# Fitting an antibody Fv to a tRNA methyltransferase

A helical phenylalanine, flanked by aliphatic side chains, marks this site on tRNA (cytidine(34)-2'-O)-methyltransferase. Our binder is an antibody Fv. Every structure and binding outcome here is a prediction, with no experimental measurement behind it.

Target sequence: MQIAFYQPDIPQNLGSNFRIAACFSTKVDIIGPCGFPLTAKALRRSAMDYGPMVDVEQHDSWTSFKNSPDRKKGRLVLFTTKGATPLLETKFESGDTLLFGRESAGVPDEVHDSAQIRCVIPLNPEARSLNVSVSAAIALHEALRQTGGLPR

Starting Fv: VH: QVQLVQSGAEVKKPGASVKVSCKASGYNIIFKPMNWVRQAPRQGLEWMGMIDLLFDIERYAQKFKDRVTMTRDTSTSTVYMELSSLRSEDTAVYYCARLPPNTPSPTPRDYWGQGTLVTVSS VL: DIVMTQTPLSLSVTPGQPASISCRSSESLLDSNGNNVLYWYLHKPGQPPQLLIYLASNRASGVPDRFSGSGSGTDFTLKISRVEAEDVGVYYCMQGLKLPITFGGGTKVEIK

In silico complex, binder last:
């Protein structure tokens, strides 16, 4: 199970995602270019403060990510509201990569159309949207629950 | 393609210091801790410490805590290990390494530098 | 510190015969996710260590299927089903659960 972030543009959200990933022993893929410099200074305020390091891989582009060995070993599950299956009706596999778009703009059509599975987290109809890191936490927990990857 | 390229072999006298460099390419060094491992002649592998550039954390094995310093230059993607107050038993090959992460991965990767021989002789 | 004890210290093996190496840790290597955070390396002269087995039982990419890892908790085994000339070297177990990272004392494998 991996989580991937398309062209992150909010450093605080990416830092929170590192914490979530470390807590659940899950690899993170960052798909560039990012809307901010990928420096320790930019990321530290939201990242974890202790020993076990986040397992992060940076990719320069969508094409580099799409063709990477770890990405190719499993399915691509995009979290989106467009043409998507509800989270609780989605079956996950341990090799899945859970893909999240930009906070402000989601993903381009090329990226959207590349996903094997499209998944949505249903919200109260009056709600606007979830923060991307909250969405990643909810999605990762459910995917790990189904695949036996949760901490015991 | 990830590569770790270390500085060349060094000969030192007891009491001196040595600073070994490890230049990384093919990835952003802030996302992967750098470890230093040594092997003295006819001995096993010995972990010396690590530096995590994202969290700005250094951890050293207790044996080396007072003599080792690990530093970085992110502008050149280079990590350094400095060992002071050298003794003859510090004669060893020193490796920088990205060790396998504790997280489950379908294809975990580790990478090692080529090694740097440090000889301490009077 | 987690102490890693490897046995035997050396093996002399006839080509094509099996070899078995034991590694025992002073503490359980199970993490909170149920993974045994134990690795097996082969160190050949003039080369950096080569990862053979990750998380106790999984072969690293490009490692022949004659290598297998097993065990859980504190007791682990590396097996080579048919030793070949290229398998000569010193084998180390390594725990990655807690800092400091620690290695077993090594097992030298030789042909004959």
């Amino acid at each position: 199970m991996q989580i991937a972030f398309y062209q992150p543009d909010i450093p605080q959200n990416l830092g929170s995602n590192f914490r979530i990933a470390a807590c659940f022993s899950t690899k993170v893929d960052i798909i560039g270019p990012c809307g901010f410099p990928l420096t320790a200074k930019a990321l530290r305020r939201s990242a974890m403060d202790y020993g076990p390091m986040v397992d992060v891989e940076q990719h320069d582009s969508w094409t580099s990510f799409k063709n990477s060995p770890d990405r190719k070993k499993g399915r691509l599950v995009l979290f989106t509201t467009k043409g998507a299956t509800p989270l609780l009706e989605t079956k996950f596999e341990s090799g899945d990569t859970l893909l999240f778009g930009r906070e402000s703009a989601g993903v381009p059509d090329e990226v959207h159309d590349s996903a094997q599975i499209r998944c949505v987290i249903p919200l109260n109809p009056e709600a606007r949207s979830l923060n991307v890191s909250v969405s990643a936490a909810i999605a990762l927990h459910e995917a790990l629950r189904q695949t036996g990857g949760l901490p015991r | 393609q990830v590569q770790l390229v270390q500085s060349g072999a060094e000969v030192k006298k007891p009491g001196a210091s040595v600073k070994v460099s490890c230049k990384a390419s093919g990835y952003n060094i802030i996302f992967k801790p750098m470890n230093w491992v040594r092997q003295a002649p006819r001995q096993g592998l010995e972990w010396m410490g690590m530096i995590d550039l994202l969290f700005d954390i250094e951890r050293y094995a207790q044996k080396f805590k007072d003599r080792v310093t690990m530093t970085r230059d992110t502008s050149t993607s280079t990590v350094y290990m400095e060992l002071s107050s050298l003794r003859s038993e510090d004669t060893a090959v020193y490796y920088c390494a990205r060790l396998p992460p504790n997280t489950p991965s379908p294809t975990p990767r580790d990478y090692w530098g080529q090694g740097t021989l440090v000889t301490v002789s009077s | 510190d987690i102490v890693m004890t490897q046995t035997p210290l050396s093996l002399s093996v006839t080509p094509g015969q099996p070899a078995s190496i034991s590694c025992r840790s002073s503490e359980s290597l199970l993490d909170s996710n149920g993974n045994n955070v134990l690795y097996w390396y082969l160190h050949k002269p003039g080369q950096p260590p080569q990862l053979l087995i990750y998380l106790a039982s999984n072969r690293a990419s490009g490692v022949p299927d004659r290598f297998s890892g097993s065990g859980s908790g504190t007791d682990f085994t590396l097996k080579i089903s048919r030793v070949e000339a290229e398998d000569v070297g010193v084998y180390y177990c390594m725990q990655g659960l807690k800092l400091p990272i620690t290695f077993g004392g090594g097992t030298k494998v030789e042909i004959k």

Heavy- and light-chain residues carry the prefixes H: and L:, and target residues carry none. Numbering runs sequentially along each chain.

That phenylalanine is F18. At the start, H:F31 of CDR-H1 lies against the patch formed by F18, I30, L38, L43, V56 and Q58, while H:L54 of CDR-H2 also reaches F18. CDR-H3 extends across D55 to D70 and K73, and CDR-L1 meets S25 and the C-terminus.

## H:K32H/L:G96N

Predicted binding under H:K32H/L:G96N is essentially preserved. Histidine keeps the lysine's hydrogen bond to the V56 backbone but gives up its salt bridge with D55, so that bridge seems dispensable here. Neither residue at L:96, in CDR-L3, makes a lasting contact. The starting design remains the running best.

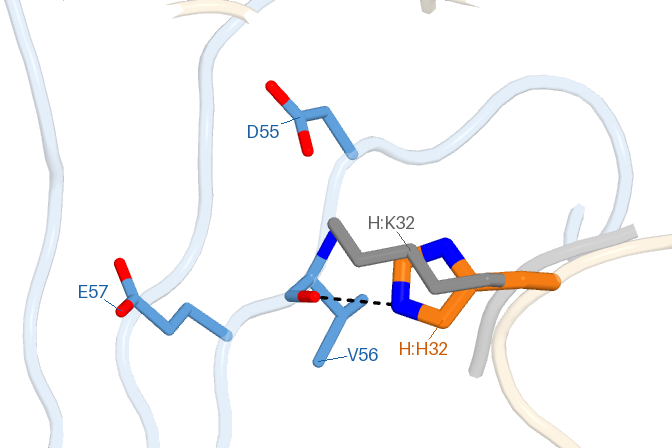
H:K32H beside target D55, V56 and E57, with the old side chain gray, the new one orange and the target's residues blue. Throughout, dashed lines are the polar contacts of just the one model drawn; the text counts only contacts that most of the models share.

## H:F31L/H:P101G

Let's talk about H:F31L/H:P101G, which is predicted to hurt binding badly. The changes remove the ring from the F18 patch and the CDR-H3 proline that rests on D55. The variant cannot be placed reliably, so poorer packing and a floppier loop are only guesses.

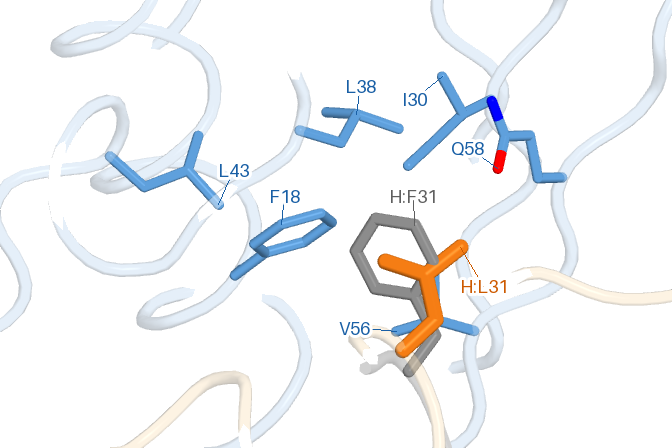
H:F31L among target F18, I30, L38, L43, V56 and Q58.

## H:F31M/H:D52T

What happens with H:F31M/H:D52T is that computed binding goes down. Flexible methionine may be a poor substitute for a flat ring on the F18 patch, while H:D52 has no steady contact to lose. Again, there is no trustworthy structure to check this against.

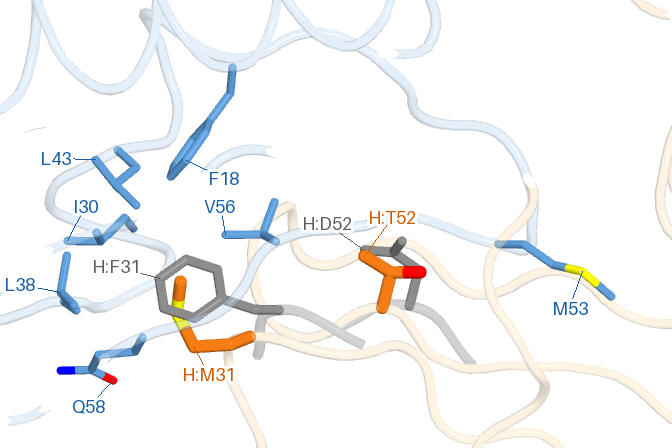
H:F31M/H:D52T with target residues including F18, L43, M53 and V56.

## H:D52F/H:D56Q

In the presence of H:D52F/H:D56Q, modelled binding appears greatly enhanced. In CDR-H2, H:F52 reaches G51 where the aspartate held nothing, and H:Q56 settles against R44, which H:D56 only grazed. H:K32 adds a salt bridge with E57, H:F55 reaches F18 and H:I57 meets G51, although H:N28 and H:I30 lose their contacts.

Removing the carboxylates plausibly makes this loop cheaper to bury, but neither change can take the credit alone. Both go forward in the new running best.

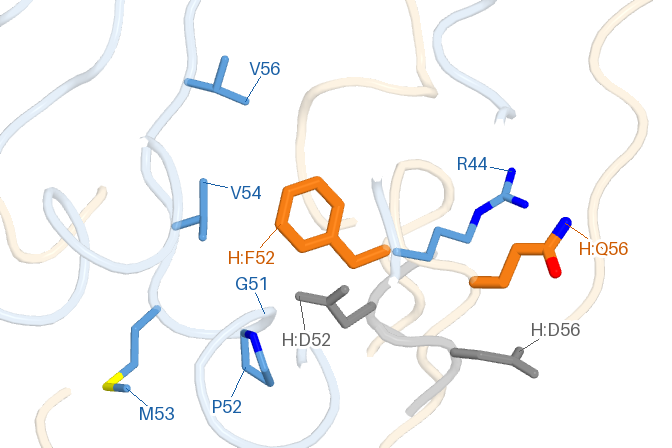
H:D52F/H:D56Q with target R44, G51, P52, M53, V54 and V56.

## H:L54F/L:S32G

For H:L54F/L:S32G, predicted binding is far weaker than that of the running best. H:L54 touches F18 and makes a backbone hydrogen bond to R44. Phenylalanine keeps F18, adds L38 and L43, and bonds backbone to backbone with A40 instead.

Meanwhile H:F31 loses V56, H:K32 loses E57 and H:Q56 loses R44, suggesting that the ring fits at its neighbours' expense. L:G32 retains the serine's backbone bond with R152.

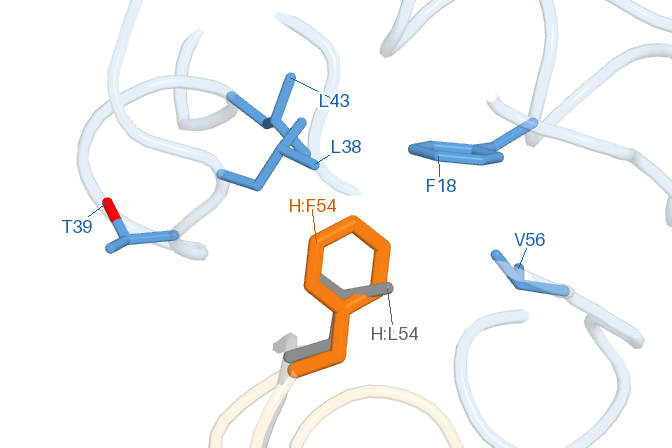
H:L54F with target F18, L38, T39, L43 and V56.

## H:F31I/H:P106D

Binding under H:F31I/H:P106D is predicted to be impaired. Isoleucine leaves hydrophobic L38 and V56 and lies on E57 and Q58. In CDR-H3, aspartate stays against K73 but loses the proline's backbone hydrogen bond to it and the contact with D70. A branched side chain may cover the patch poorly, and D70 may repel the new carboxylate.

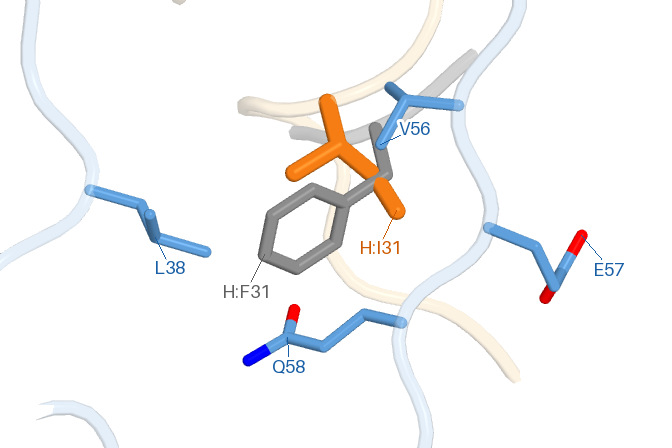
H:F31I with target L38, V56, E57 and Q58.

## H:F55V/H:R59K

Take H:F55V/H:R59K, which hurts computed binding severely. Valine keeps A47 and G51 but falls short of F18 and V54, which the ring reached. Lysine, despite its matching charge, loses the arginine's hydrogen bond to the M48 backbone. Both CDR-H2 changes sacrifice reach, and either could be responsible.

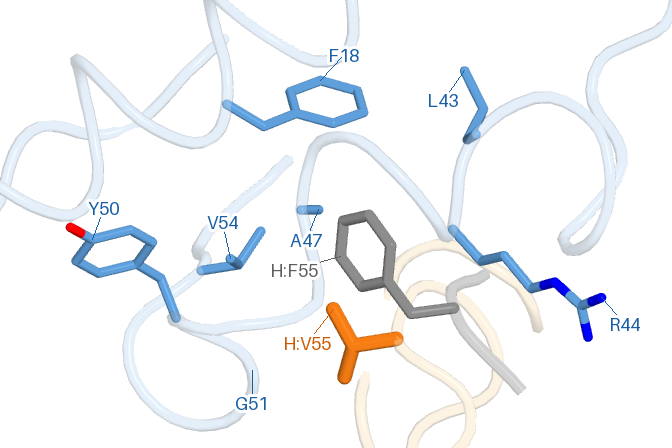
H:F55V with target residues including F18, A47, G51 and V54.

## H:K32N/H:L54I

With H:K32N/H:L54I, predicted binding goes down sharply. Asparagine holds the V56 backbone but forfeits the salt bridges with D55 and E57. Isoleucine keeps F18 and adds L43, yet loses the backbone bond to R44, and H:F55 comes away from G51 and V54. Since histidine at H:32 was tolerated earlier, the newer E57 bridge or the disturbed CDR-H2 may matter more than the D55 bridge.

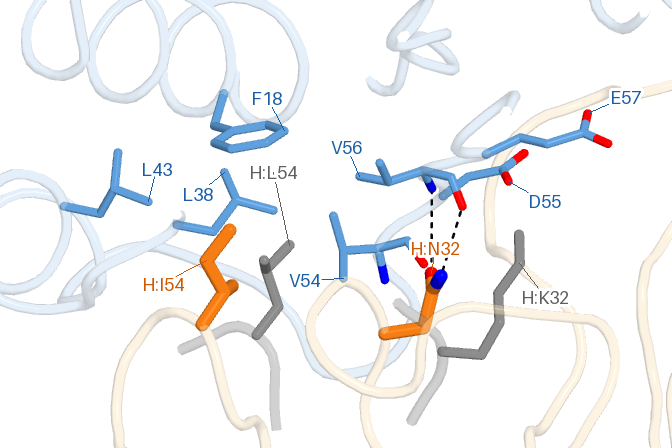
H:K32N/H:L54I with target residues including F18, L43, D55, V56 and E57.

## H:F55Y/H:P106F

In the presence of H:F55Y/H:P106F, binding appears enhanced in the model. Tyrosine trades F18 and G51 for R45 and M53, stays on V54, and hydrogen-bonds to the backbones of V54 and A47. H:F106 keeps the proline's packing against D70 and K73, extends to G95, and switches its backbone hydrogen bond from K73 to D70.

The Fv shifts, returning H:F31 to F18 and H:I30 to T39, while H:F52 and H:I57 leave G51. A ring with a hydroxyl plausibly suits a loop offering both greasy side chains and exposed backbone, though the added surface at H:106 could matter as much. This becomes the running best.

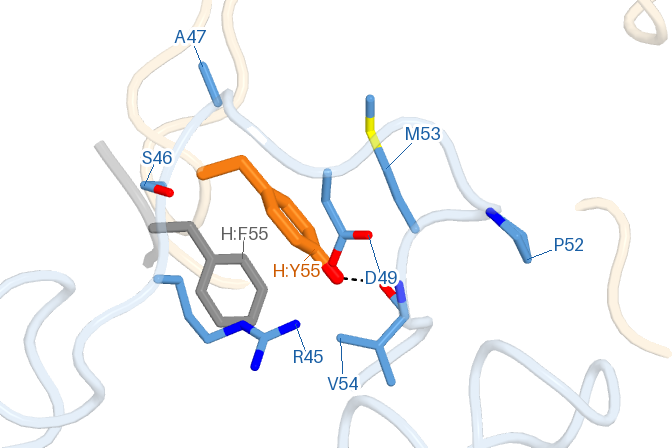
H:F55Y with target residues including R45, A47, M53 and V54.

## H:F52Y/L:N33S

The H:F52Y/L:N33S variant is expected to bind more weakly than the running best. Tyrosine stays on M53, as phenylalanine did, and gains a hydrogen bond to the V54 backbone. The shorter serine loses the asparagine's hydrogen bond to S25, merely brushing S25 and G149. That loss, or the cost of burying another hydroxyl, may outweigh the gain.

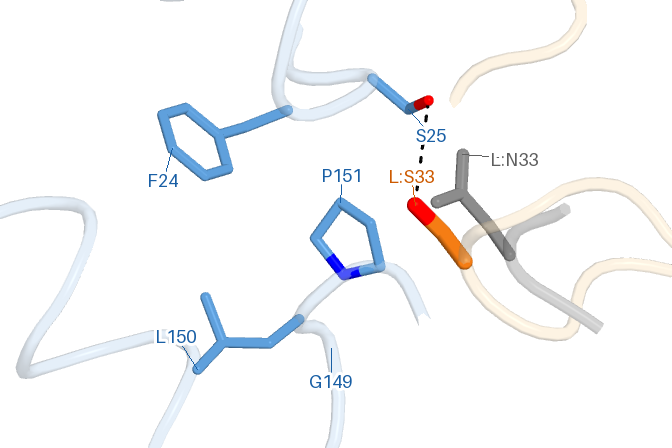
L:N33S with target F24, S25, G149, L150 and P151.

## H:P101N/H:S105R

Modelled binding under H:P101N/H:S105R is impaired. Asparagine stays against D55 and adds a hydrogen bond, but arginine abandons the serine's bond to D70 and only skims Q2 and K27. H:F106 also loses its backbone bond to D70, and H:T107 leaves P69. An oversized side chain or the missing proline may unsettle CDR-H3.

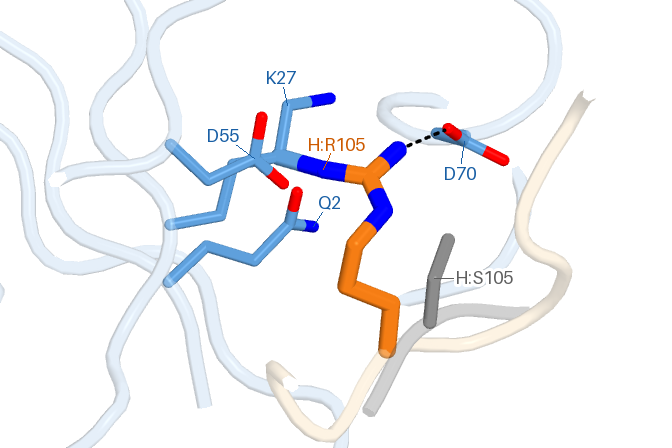
H:S105R with target Q2, K27, D55 and D70.

## H:N28D/H:I57R

Now consider H:N28D/H:I57R, which is predicted to hurt binding greatly. In the running best, H:N28 hydrogen-bonds to Q58 and the L38 backbone, and H:I57 lies on A47 and M53. Aspartate lacks the amide's donor, and arginine brings charge to a nonpolar spot, but without a dependable structure these explanations remain conjecture.

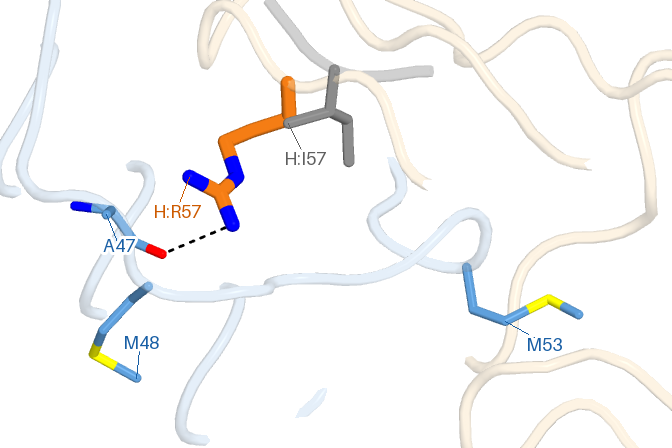
H:I57R with target A47, M48 and M53.

## H:L54Y/H:F106N

What happens with H:L54Y/H:F106N is that expected binding falls steeply. The changes replace the leucine lying on F18, L43 and R45 and the ring spanning D70, K73 and G95. The new contacts are too uncertain to read, although crowding at H:54 would echo the H:L54F variant.

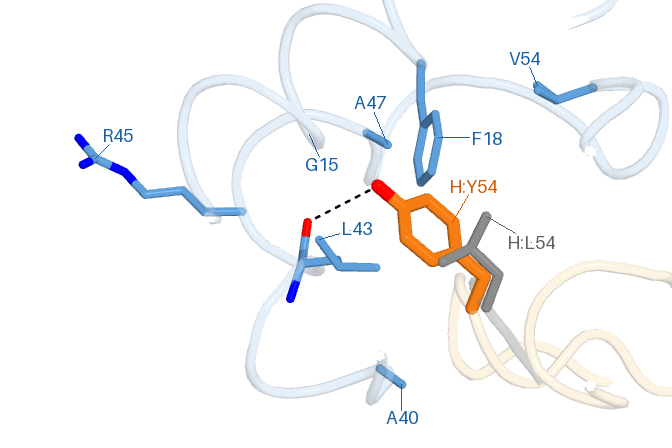
H:L54Y with target residues including F18, A40, L43 and R45.

## H:I57K/H:F106A

With H:I57K/H:F106A present, computed binding appears much diminished. Lysine gives up A47 and M53 for glancing contact with M48 and D49. Alanine scarcely reaches D70 and loses K73 and G95, while H:T107 also leaves K73. Lost nonpolar packing in either loop could explain the drop.

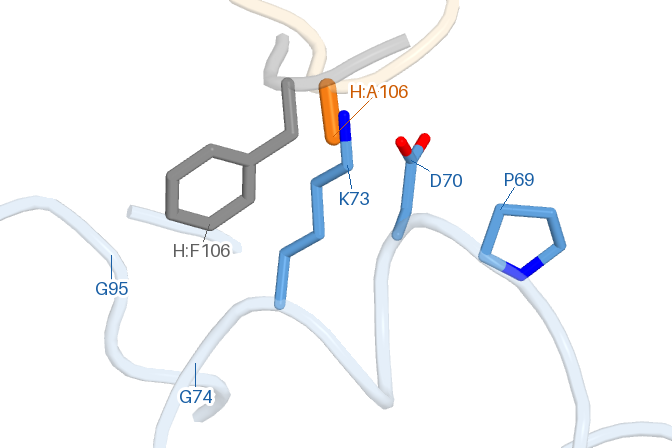
H:F106A with target P69, D70, K73, G74 and G95.

## H:F31L/H:F106A

For H:F31L/H:F106A, predicted binding is far weaker than that of the running best. Leucine keeps V56 and Q58 but misses F18, I30, L38 and L43, and alanine holds only K73. H:K32 also loses its bridge to E57. The smaller side chains apparently cannot cover what the rings did, though their separate costs are unknown.

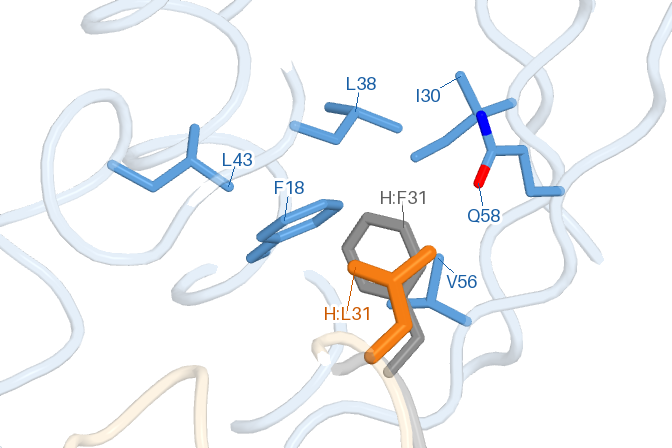
H:F31L with target F18, I30, L38, L43, V56 and Q58.

## What the target asks of a binder

The best design overall carries H:D52F/H:F55Y/H:D56Q/H:P106F. It is predicted to bind far better than the start, and its interface is modelled with confidence.

Final Fv: VH: QVQLVQSGAEVKKPGASVKVSCKASGYNIIFKPMNWVRQAPRQGLEWMGMIFLLYQIERYAQKFKDRVTMTRDTSTSTVYMELSSLRSEDTAVYYCARLPPNTPSFTPRDYWGQGTLVTVSS VL: DIVMTQTPLSLSVTPGQPASISCRSSESLLDSNGNNVLYWYLHKPGQPPQLLIYLASNRASGVPDRFSGSGSGTDFTLKISRVEAEDVGVYYCMQGLKLPITFGGGTKVEIK

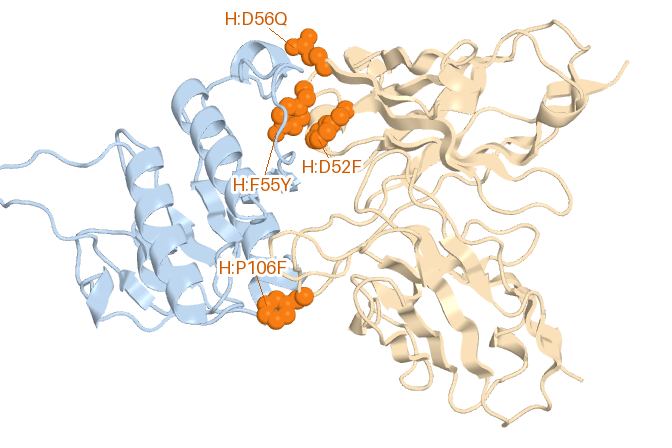
The whole final complex, with the target pale blue, the binder pale orange and the side chains that differ from the start as orange spheres.

Because the changes come in pairs, preferences at single positions are inferences. On the F18 patch, the predictions favor phenylalanine at H:31 and leucine at H:54. Along the target's R45 to V54 loop, they favor uncharged CDR-H2 side chains: phenylalanine at H:52, tyrosine at H:55, glutamine at H:56 and isoleucine at H:57. At D70 and K73, they favor phenylalanine at H:106 between small hydrogen-bonding residues, H:S105 and H:T107.

Around these, the favored design keeps the hydrogen bonds of H:N28 and L:N33, proline at H:101, and lysine at H:32 facing D55 and E57, although histidine serves there in the starting design. The predictions argue against non-aromatic replacements at H:31, rings at H:54, positive charge at H:57, and small or polar substitutes for H:F106. They also warn against gaining a local contact while neighbouring residues lose theirs.